# A nanobody interface on a Cellvibrionaceae NTF2 family protein

The target is a nuclear transport factor 2 (NTF2) family protein from Cellvibrionaceae, possibly a single domain of it. The site is a mostly helical surface, bordered by strands and loops, which the nanobody meets with its three CDR loops and part of its framework.

Target sequence: MTPQALVELVTSFYHLFESGNAEAAADLLSEDIEWHNPMPEQIPFGGEYRGRAAVIAYWTELMAALEMGPMEVDQMVAQDDTVVVVGRESSTARSTGKEYQIHWVHLYKITDGKIVYVREYNHTAAMLQAFV

Starting nanobody: QVQLQESGGGLVQAGGSLRLSCAAAGRSISDYLMGWFRQAPGKEREFVGTMFASRPKTYYADSVKGRFIISRDNAKNTVYLQMNSLKPEDTAVYYCAAIDLEEVRGFLFDYWGQGTQVTVSS

Predicted complex (target, then binder):
């Protein structure tokens, strides 16, 4: 895939996710998707997920825990099978009503027009303060 | 950067069809993720569907699947929305919209047309 096709795939994925079209967003994932979002124990979501069903369940837990603000993108880099997105968000923990603001990095691996691997790199210390 | 203009709206009876056009100027639609949205009176703007520039892939809201078809003509720099089996619930202002794939700033659509009214009578 060209770099622009990789950017389009990831951009469409985020849009479908943010607009609440979870089934359509999941169609862009491989059936064997690996999704990683390491989090401290006090945050009620995160960890390692394998397969579409597990990832959809993770998204459900995420939405139950957070009132998410829209994502802003600072940079996207696409090369070979990889897309790296550098962005920002402001979200509110529903359990406490506390807001956090973070910069994040998401790494995507793409094979045959499907996302096969995702790793999130979040400012977990900043997020943790909203959950305590 | 890109300027979008919808056309083809109007009054149609339930069960009828309409074809909307979205003409783009300024830059090629091949550089954008293109989408269709609609807003009924007193309701929030809602997603209708998107179409990839790089491959023949489309996504639709459940409410329009099987009835609406997005297509494109890159030579005319135009995206279309074929609306079939129209229902009174499809009454709305229809917007075409775009995300610039060369400068992604977020995942809400940034560029919008002015909209075209579709009214479906019972």
């Amino acid at each position: 895939m060209t770099p622009q096709a990789l950017v389009e795939l990831v951009t469409s994925f985020y849009h479908l996710f943010e607009s609440g079209n979870a089934e359509a967003a999941a169609d862009l994932l491989s059936e064997d998707i690996e999704w990683h979002n390491p989090m401290p124990e006090q945050i009620p979501f995160g960890g390692e997920y394998r397969g579409r069903a597990a990832v959809i369940a993770y998204w459900t837990e995420l939405m139950a825990a957070l009132e998410m603000g829209p994502m802003e993108v600072d940079q996207m880099v696409a090369q070979d099978d990889t897309v790296v997105v550098v962005g920002r968000e402001s979200s509110t923990a529903r359990s406490t009503g506390k807001e956090y603001q973070i910069h994040w990095v998401h790494l995507y691996k793409i094979t045959d027009g499907k996302i096969v691997y995702v790793r999130e790199y979040n400012h977990t210390a900043a997020m943790l303060q909203a959950f305590v | 950067q890109v300027q979008l203009q919808e056309s083809g709206g109007g009054l149609v009876q339930a069960g009828g069809s309409l074809r909307l056009s979205c003409a783009a100027a300024g830059r090629s639609i091949s550089d954008y993720l293109m989408g269709w949205f609609r807003q009924a009176p007193g309701k929030e703007r809602e997603f209708v569907g998107t179409m990839f520039a790089s491959r023949p892939k489309t996504y639709y809201a459940d409410s329009v699947k099987g009835r609406f078809i997005i297509s494109r003509d890159n030579a005319k720099n135009t995206v279309y929305l074929q609306m079939n089996s129209l229902k009174p619930e499809d009454t709305a202002v229809y917007y075409c919209a775009a995300i610039d794939l060369e400068e992604v700033r977020g995942f809400l659509f940034d560029y919008w047309g002015q909209g075209t009214q579709v009214t479906v009578s019972s």

All structures and binding effects described here are computed, and none has been measured. Numbering is sequential along each chain and follows no antibody scheme. Every mutation is in the binder, and each variant is compared with the parent sequence, the best design up to that point.

## CDR2 and CDR3 on either side of the site

Lys57→Arg is predicted to bind far worse. In the parent sequence, this CDR2 lysine forms a salt bridge with target Asp27. Arginine keeps the positive charge in a broader group, but the variant cannot be placed reliably on the target, so contacts offer no explanation.

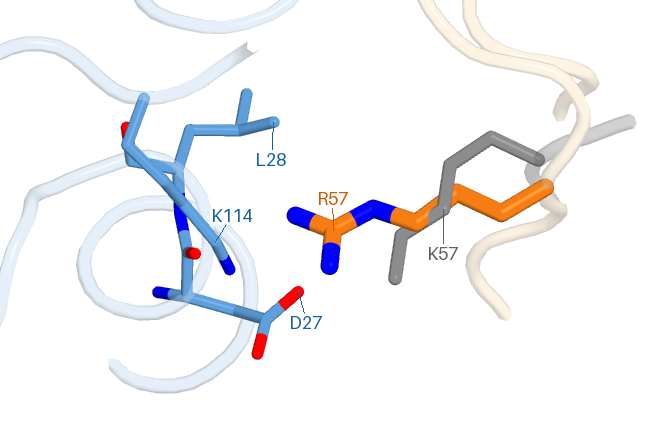
Lys57→Arg laid onto the parent pose, with the old side chain gray, the new one orange and target Asp27, Leu28 and Lys114 blue. Only one of the repeated predictions is pictured each time, with dashes for its possible hydrogen bonds; the text counts only contacts that most of the models share.

With Leu101→Lys/Phe107→Arg in CDR3, predicted affinity falls sharply. Binder Leu101 lies against target Glu8 and Thr11, while binder Phe107 nestles among target Thr11, Tyr14, His15, Met71 and Val73. No dependable binding mode emerges for the variant. Burying charges in place of nonpolar groups is a likely cost, though neither mutation can be blamed separately.

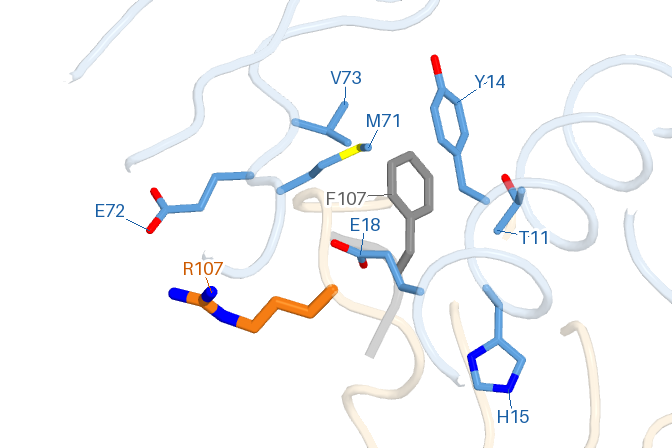
Phe107→Arg overlaid on the parent pose, among target Thr11, Tyr14, His15, Met71 and Val73.

Tyr59→Trp is computed to be strongly unfavorable. The CDR2 tyrosine covers target Leu16, Ala24, Asp27 and Leu28 and hydrogen-bonds to that aspartate. Tryptophan lacks the hydroxyl and may be too bulky here, but the variant's position on the target is too uncertain to confirm this.

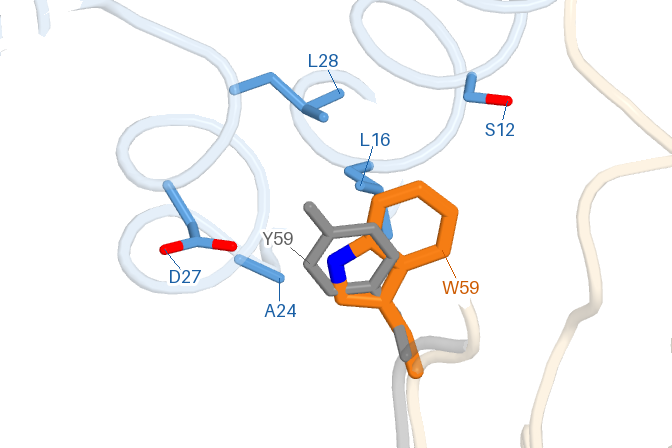
Tyr59→Trp beside target Leu16, Ala24, Asp27 and Leu28.

Lys57→Pro/Tyr59→Phe is inferior by the score. The pair removes the charge and the hydroxyl that engage target Asp27, and proline also constrains the backbone. With no trustworthy model of the complex, these effects cannot be separated. The starting nanobody remains the parent sequence.

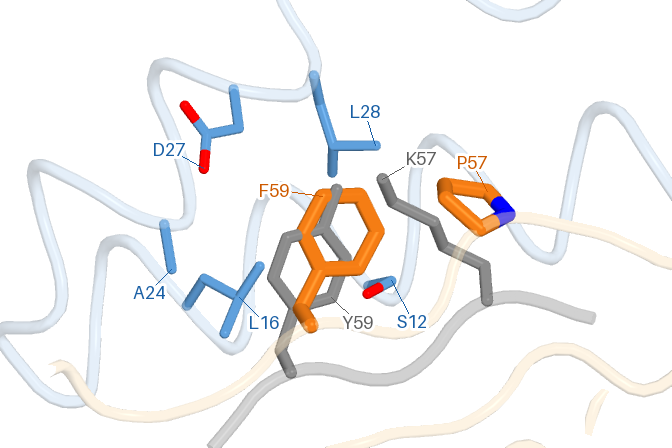
Lys57→Pro/Tyr59→Phe with target Leu16, Ala24, Asp27 and Leu28.

## The target's amino terminus and strand edge

Predicted affinity rises with Tyr32→Phe/Arg55→Tyr, and both mutations are carried forward. Position 32 in CDR1 only grazes target Glu8 with either ring. In CDR2, Arg55 contacts target Gly113 and hydrogen-bonds to its backbone, whereas Tyr55 rests on target Met1, a reasonable partner for an aromatic ring. The hydrogen bond to target Gln4 passes from binder Asp31 to the backbone of Ser30, and binder Asp62 is no longer close to the like charge of target Glu23. Either mutation could account for the gain.

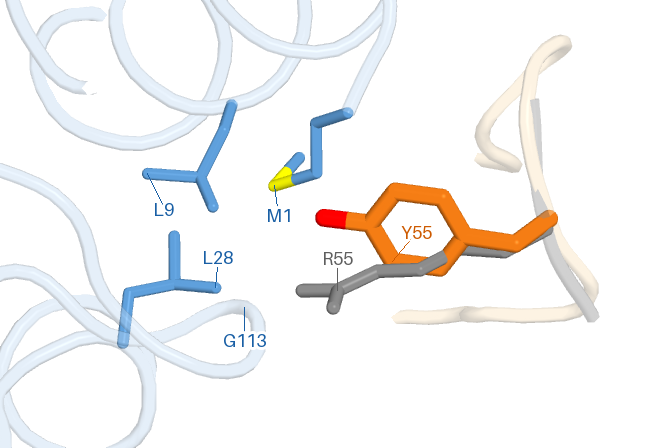
Arg55→Tyr near target Met1, Leu9, Leu28 and Gly113.

Val104→Leu is predicted to bind much worse. Both side chains reach from CDR3 to target Val73 and Met76, so the local contacts do not explain the drop. The longer leucine may nudge the nanobody out of position: across the interface, binder Lys57 loses its salt bridge and binder Tyr59 parts from target Ala24.

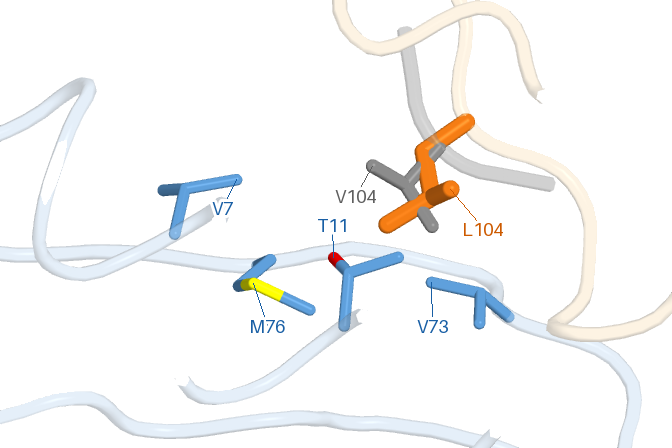
Val104→Leu with target Val7, Thr11, Val73 and Met76.

Gly106→Ser is computed to be favorable and joins the parent sequence. This CDR3 position only brushes target Met71 and Val73 before and after, and no new contact accounts for the benefit. Serine is less flexible than glycine and may steady the loop next to binder Arg105, which pairs backbone to backbone with target Val73.

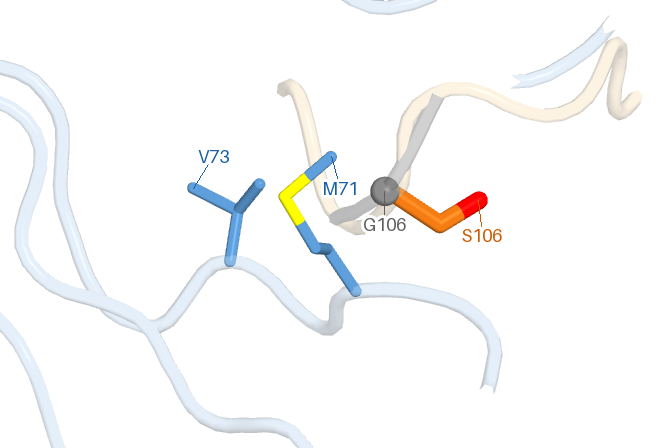
Gly106→Ser next to target Met71 and Val73.

## CDR3 and CDR1 along the first helix

Leu101→Tyr is far inferior by the score. The leucine now contacts target Gln4 and Glu8, while tyrosine sits farther along the helix, on Glu8 and Thr11. Binder Leu33 loses target Ser12, and binder Phe47 loses target Asn21, suggesting that the large ring is accommodated at the expense of packing elsewhere.

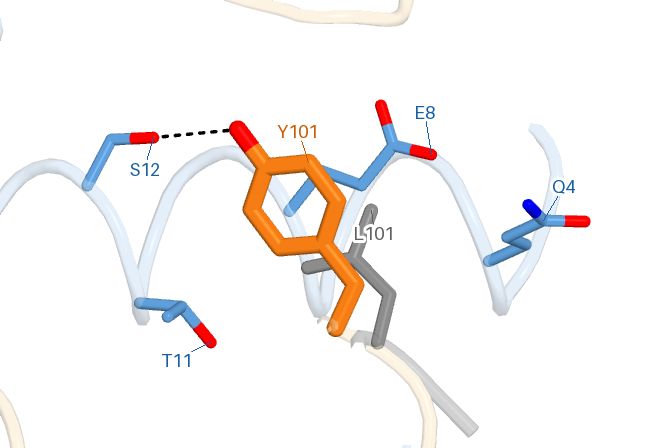
Leu101→Tyr alongside target Gln4, Glu8, Thr11 and Ser12.

Predicted affinity falls steeply with Leu101→Asp/Leu108→Ser. Binder Asp101 gains a hydrogen bond to target Gln4 but brings a negative charge close to target Glu8, and binder Lys57 loses its salt bridge. Position 108 has only marginal contact with target Glu18 in either form. Charge repulsion is a plausible cause, although the serine may also contribute.

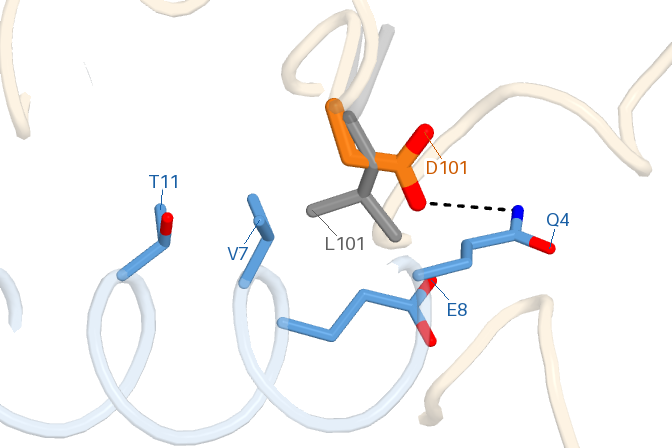
Leu101→Asp with target Gln4, Val7, Glu8 and Thr11.

Phe107→Trp is computed to be highly unfavorable. The indole keeps target Tyr14, Met71 and Val73, adds packing against His15 and Glu18, and hydrogen-bonds to Glu18, but it leaves Thr11. The added interactions do not pay off, perhaps because the larger ring fits less well between helix and strand.

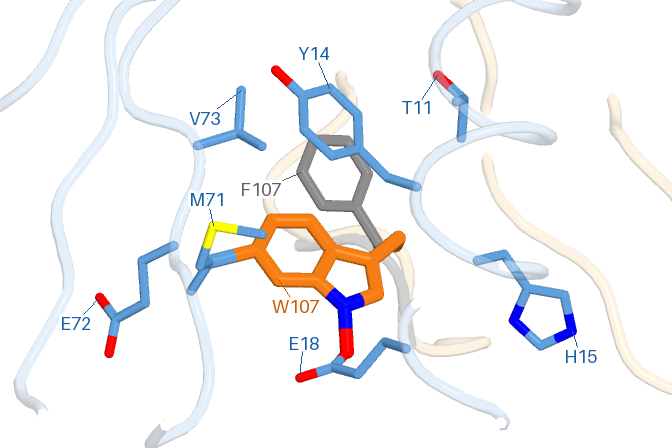
Phe107→Trp among target Thr11, Tyr14, His15, Glu18, Met71 and Val73.

Ser30→Asn leaves predicted affinity essentially unchanged and is not kept. This CDR1 residue bonds to target Gln4 through its backbone, which either amino acid can supply. Binder Phe52 loses contact with target Leu28, apparently at little cost.

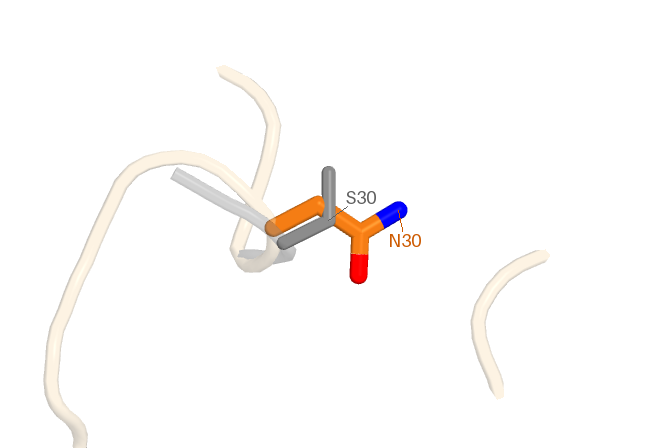
Ser30→Asn, with no target residue near enough to be drawn.

The Phe107→Leu variant is predicted to bind far worse. Leucine still reaches target Tyr14, Met71 and Val73, but gives up the contact with Thr11 and the backbone hydrogen bond to His15. Taken with the tryptophan result, this suggests that the size and flat shape of phenylalanine matter beyond its hydrophobicity.

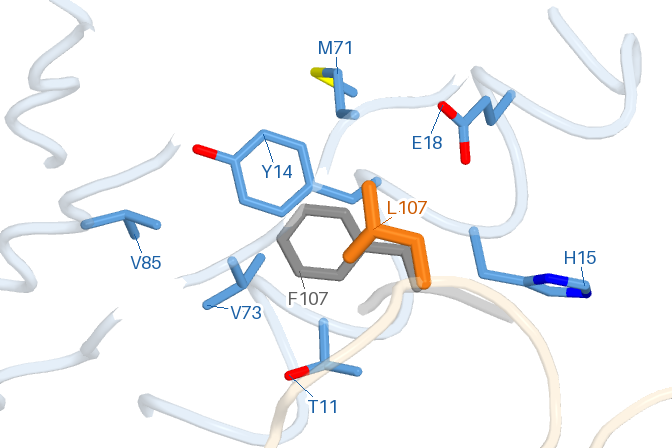
Phe107→Leu among target Thr11, Tyr14, His15, Met71 and Val73.

## The helical face around target Glu8, His15 and Leu28

With Ala53→Gly in CDR2, predicted affinity falls. The backbone hydrogen bond to target Glu8 survives, and binder Leu101 trades target Gln4 for Thr11. These contacts say little about the loss, but glycine may loosen a turn that has to present its backbone to the glutamate.

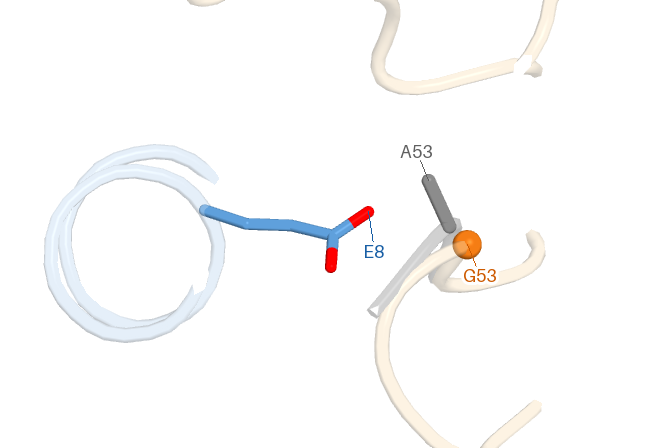
Ala53→Gly beside target Glu8.

Tyr59→Ile is superior by the score and enters the parent sequence. Isoleucine keeps target Leu16 and Leu28 while giving up Ala24 and Asp27, including the hydrogen bond. Binder Lys57 also loses its salt bridge, which is therefore dispensable in this setting. Meanwhile, binder Leu33 reaches target Glu8, binder Ser54 hydrogen-bonds to target Gln4, and binder Tyr55 meets target Ala5. A compact aliphatic group may suit the two leucines and let the nanobody settle against the first helix.

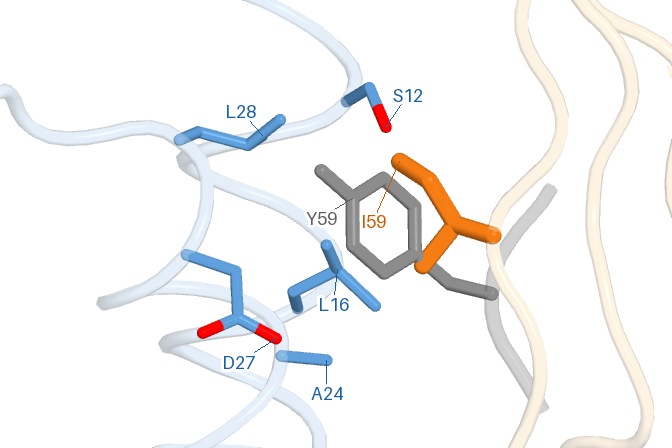
Tyr59→Ile with target Leu16, Ala24, Asp27 and Leu28.

Phe109→Lys is computed to be very unfavorable. The CDR3 phenylalanine leans on target His15, whereas lysine finds no lasting partner. The nanobody shifts, binder Leu33 and Phe52 both leave target Ser12, and binder Ser30 loses its bond to target Gln4. The ring seems to help set the orientation of the whole binder.

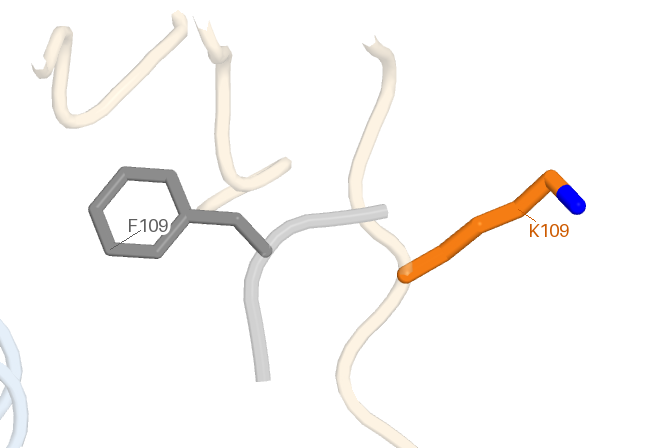
Phe109→Lys with the old binder laid onto the new pose and no target residue close enough to draw.

Phe52→Met is predicted to bind worse. The CDR2 ring spans target Glu8, Leu9 and Ser12, and methionine retains the glutamate and leucine but misses the serine. A narrow, flexible chain probably covers this helix surface less well, despite new contacts made by neighboring residues.

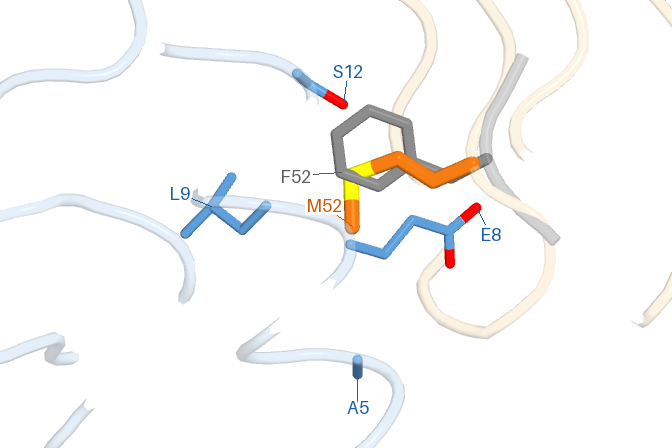
Phe52→Met near target Ala5, Glu8, Leu9 and Ser12.

Tyr55→His/Ser106→Asn is inferior by the score. Histidine keeps the tyrosine's contacts with target Met1 and Ala5, and asparagine, like serine, only skims target Met71 and Val73. Elsewhere, binder Phe52 loses target Ser12, and the hydrogen bond from binder Ser54 to target Gln4 gives way to simple packing. These rearrangements may matter, but they cannot be assigned to either mutation.

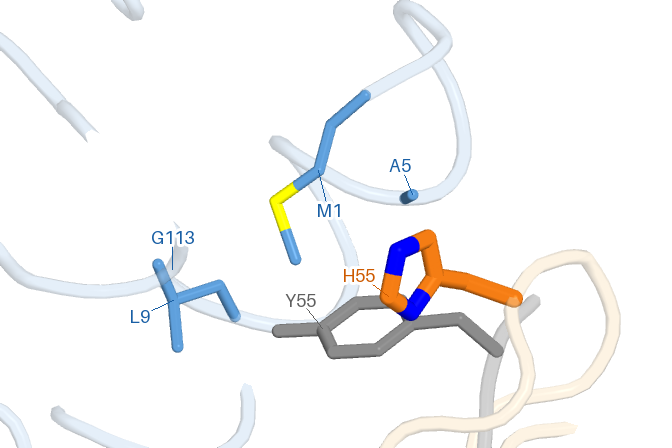
Tyr55→His with target Met1, Ala5, Leu9 and Gly113.

Phe32→Leu/Thr50→Ile is computed to be about neutral, so the parent sequence stands. Binder position 32 stays at the fringe of target Glu8, while isoleucine at CDR2 position 50 turns a glancing contact with target Ser12 into packing. That contact either adds little or is offset by the other mutation.

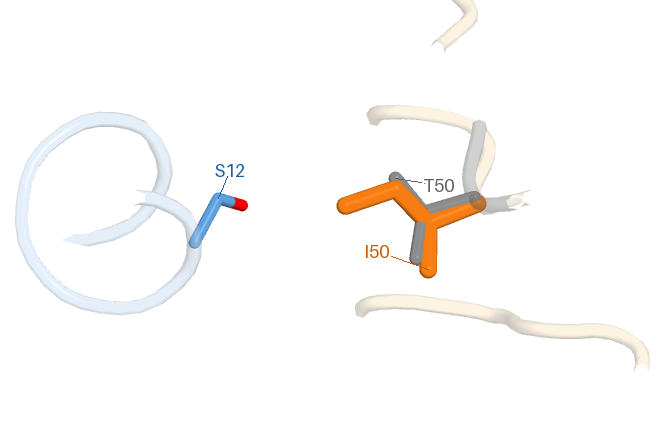
Thr50→Ile next to target Ser12.

## What the target wants from a binder

The best design overall carries Tyr32→Phe/Arg55→Tyr/Tyr59→Ile/Gly106→Ser. It is predicted to bind far better than the starting nanobody, and its interface is modelled with confidence.

Final nanobody: QVQLQESGGGLVQAGGSLRLSCAAAGRSISDFLMGWFRQAPGKEREFVGTMFASYPKTIYADSVKGRFIISRDNAKNTVYLQMNSLKPEDTAVYYCAAIDLEEVRSFLFDYWGQGTQVTVSS

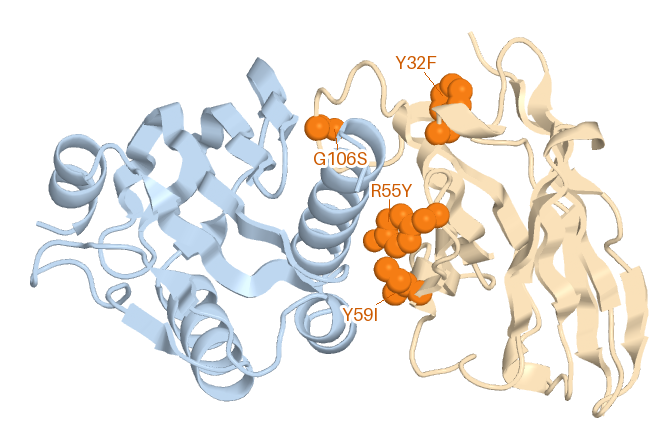
The whole final complex, with the target pale blue, the binder pale orange and the side chains that differ from the start as orange spheres.

The predictions favor closely fitted nonpolar side chains along the target's first helix. Phenylalanine is preferred over every replacement tried at binder position 107, between the helix and target Met71 and Val73; at 109, against target His15; and at 52, across target Glu8, Leu9 and Ser12. Aliphatic residues do best at three other binder positions: Ile59 on target Leu16 and Leu28, Leu101 on target Gln4 and Glu8, and Val104 on target Met76. Framework Phe37 and Phe47 add contacts with target His15 and Leu16, though no variant tests them.

Much of the modelled hydrogen bonding uses the binder's backbone: Ser30 to target Gln4, Ala53 and Ser54 to target Glu8, Arg105 to target Val73, and Phe107 to target His15. Binder Ala53 and Ser106 are both favored over glycine, possibly because they steady these loops. Binder Tyr55, on target Met1 and Ala5, is supported only as a pair with Phe32. In the final model, the salt bridge to target Asp27 comes from framework Lys65.

The predictions argue against extra bulk at binder positions 59, 101, 104 and 107, against arginine at 57 and against lysine at 109. Charges at 101 and 107 also look unfavorable, though they appear only in double mutations. Overall, the computed results favor a good steric fit over additional side-chain hydrogen bonds.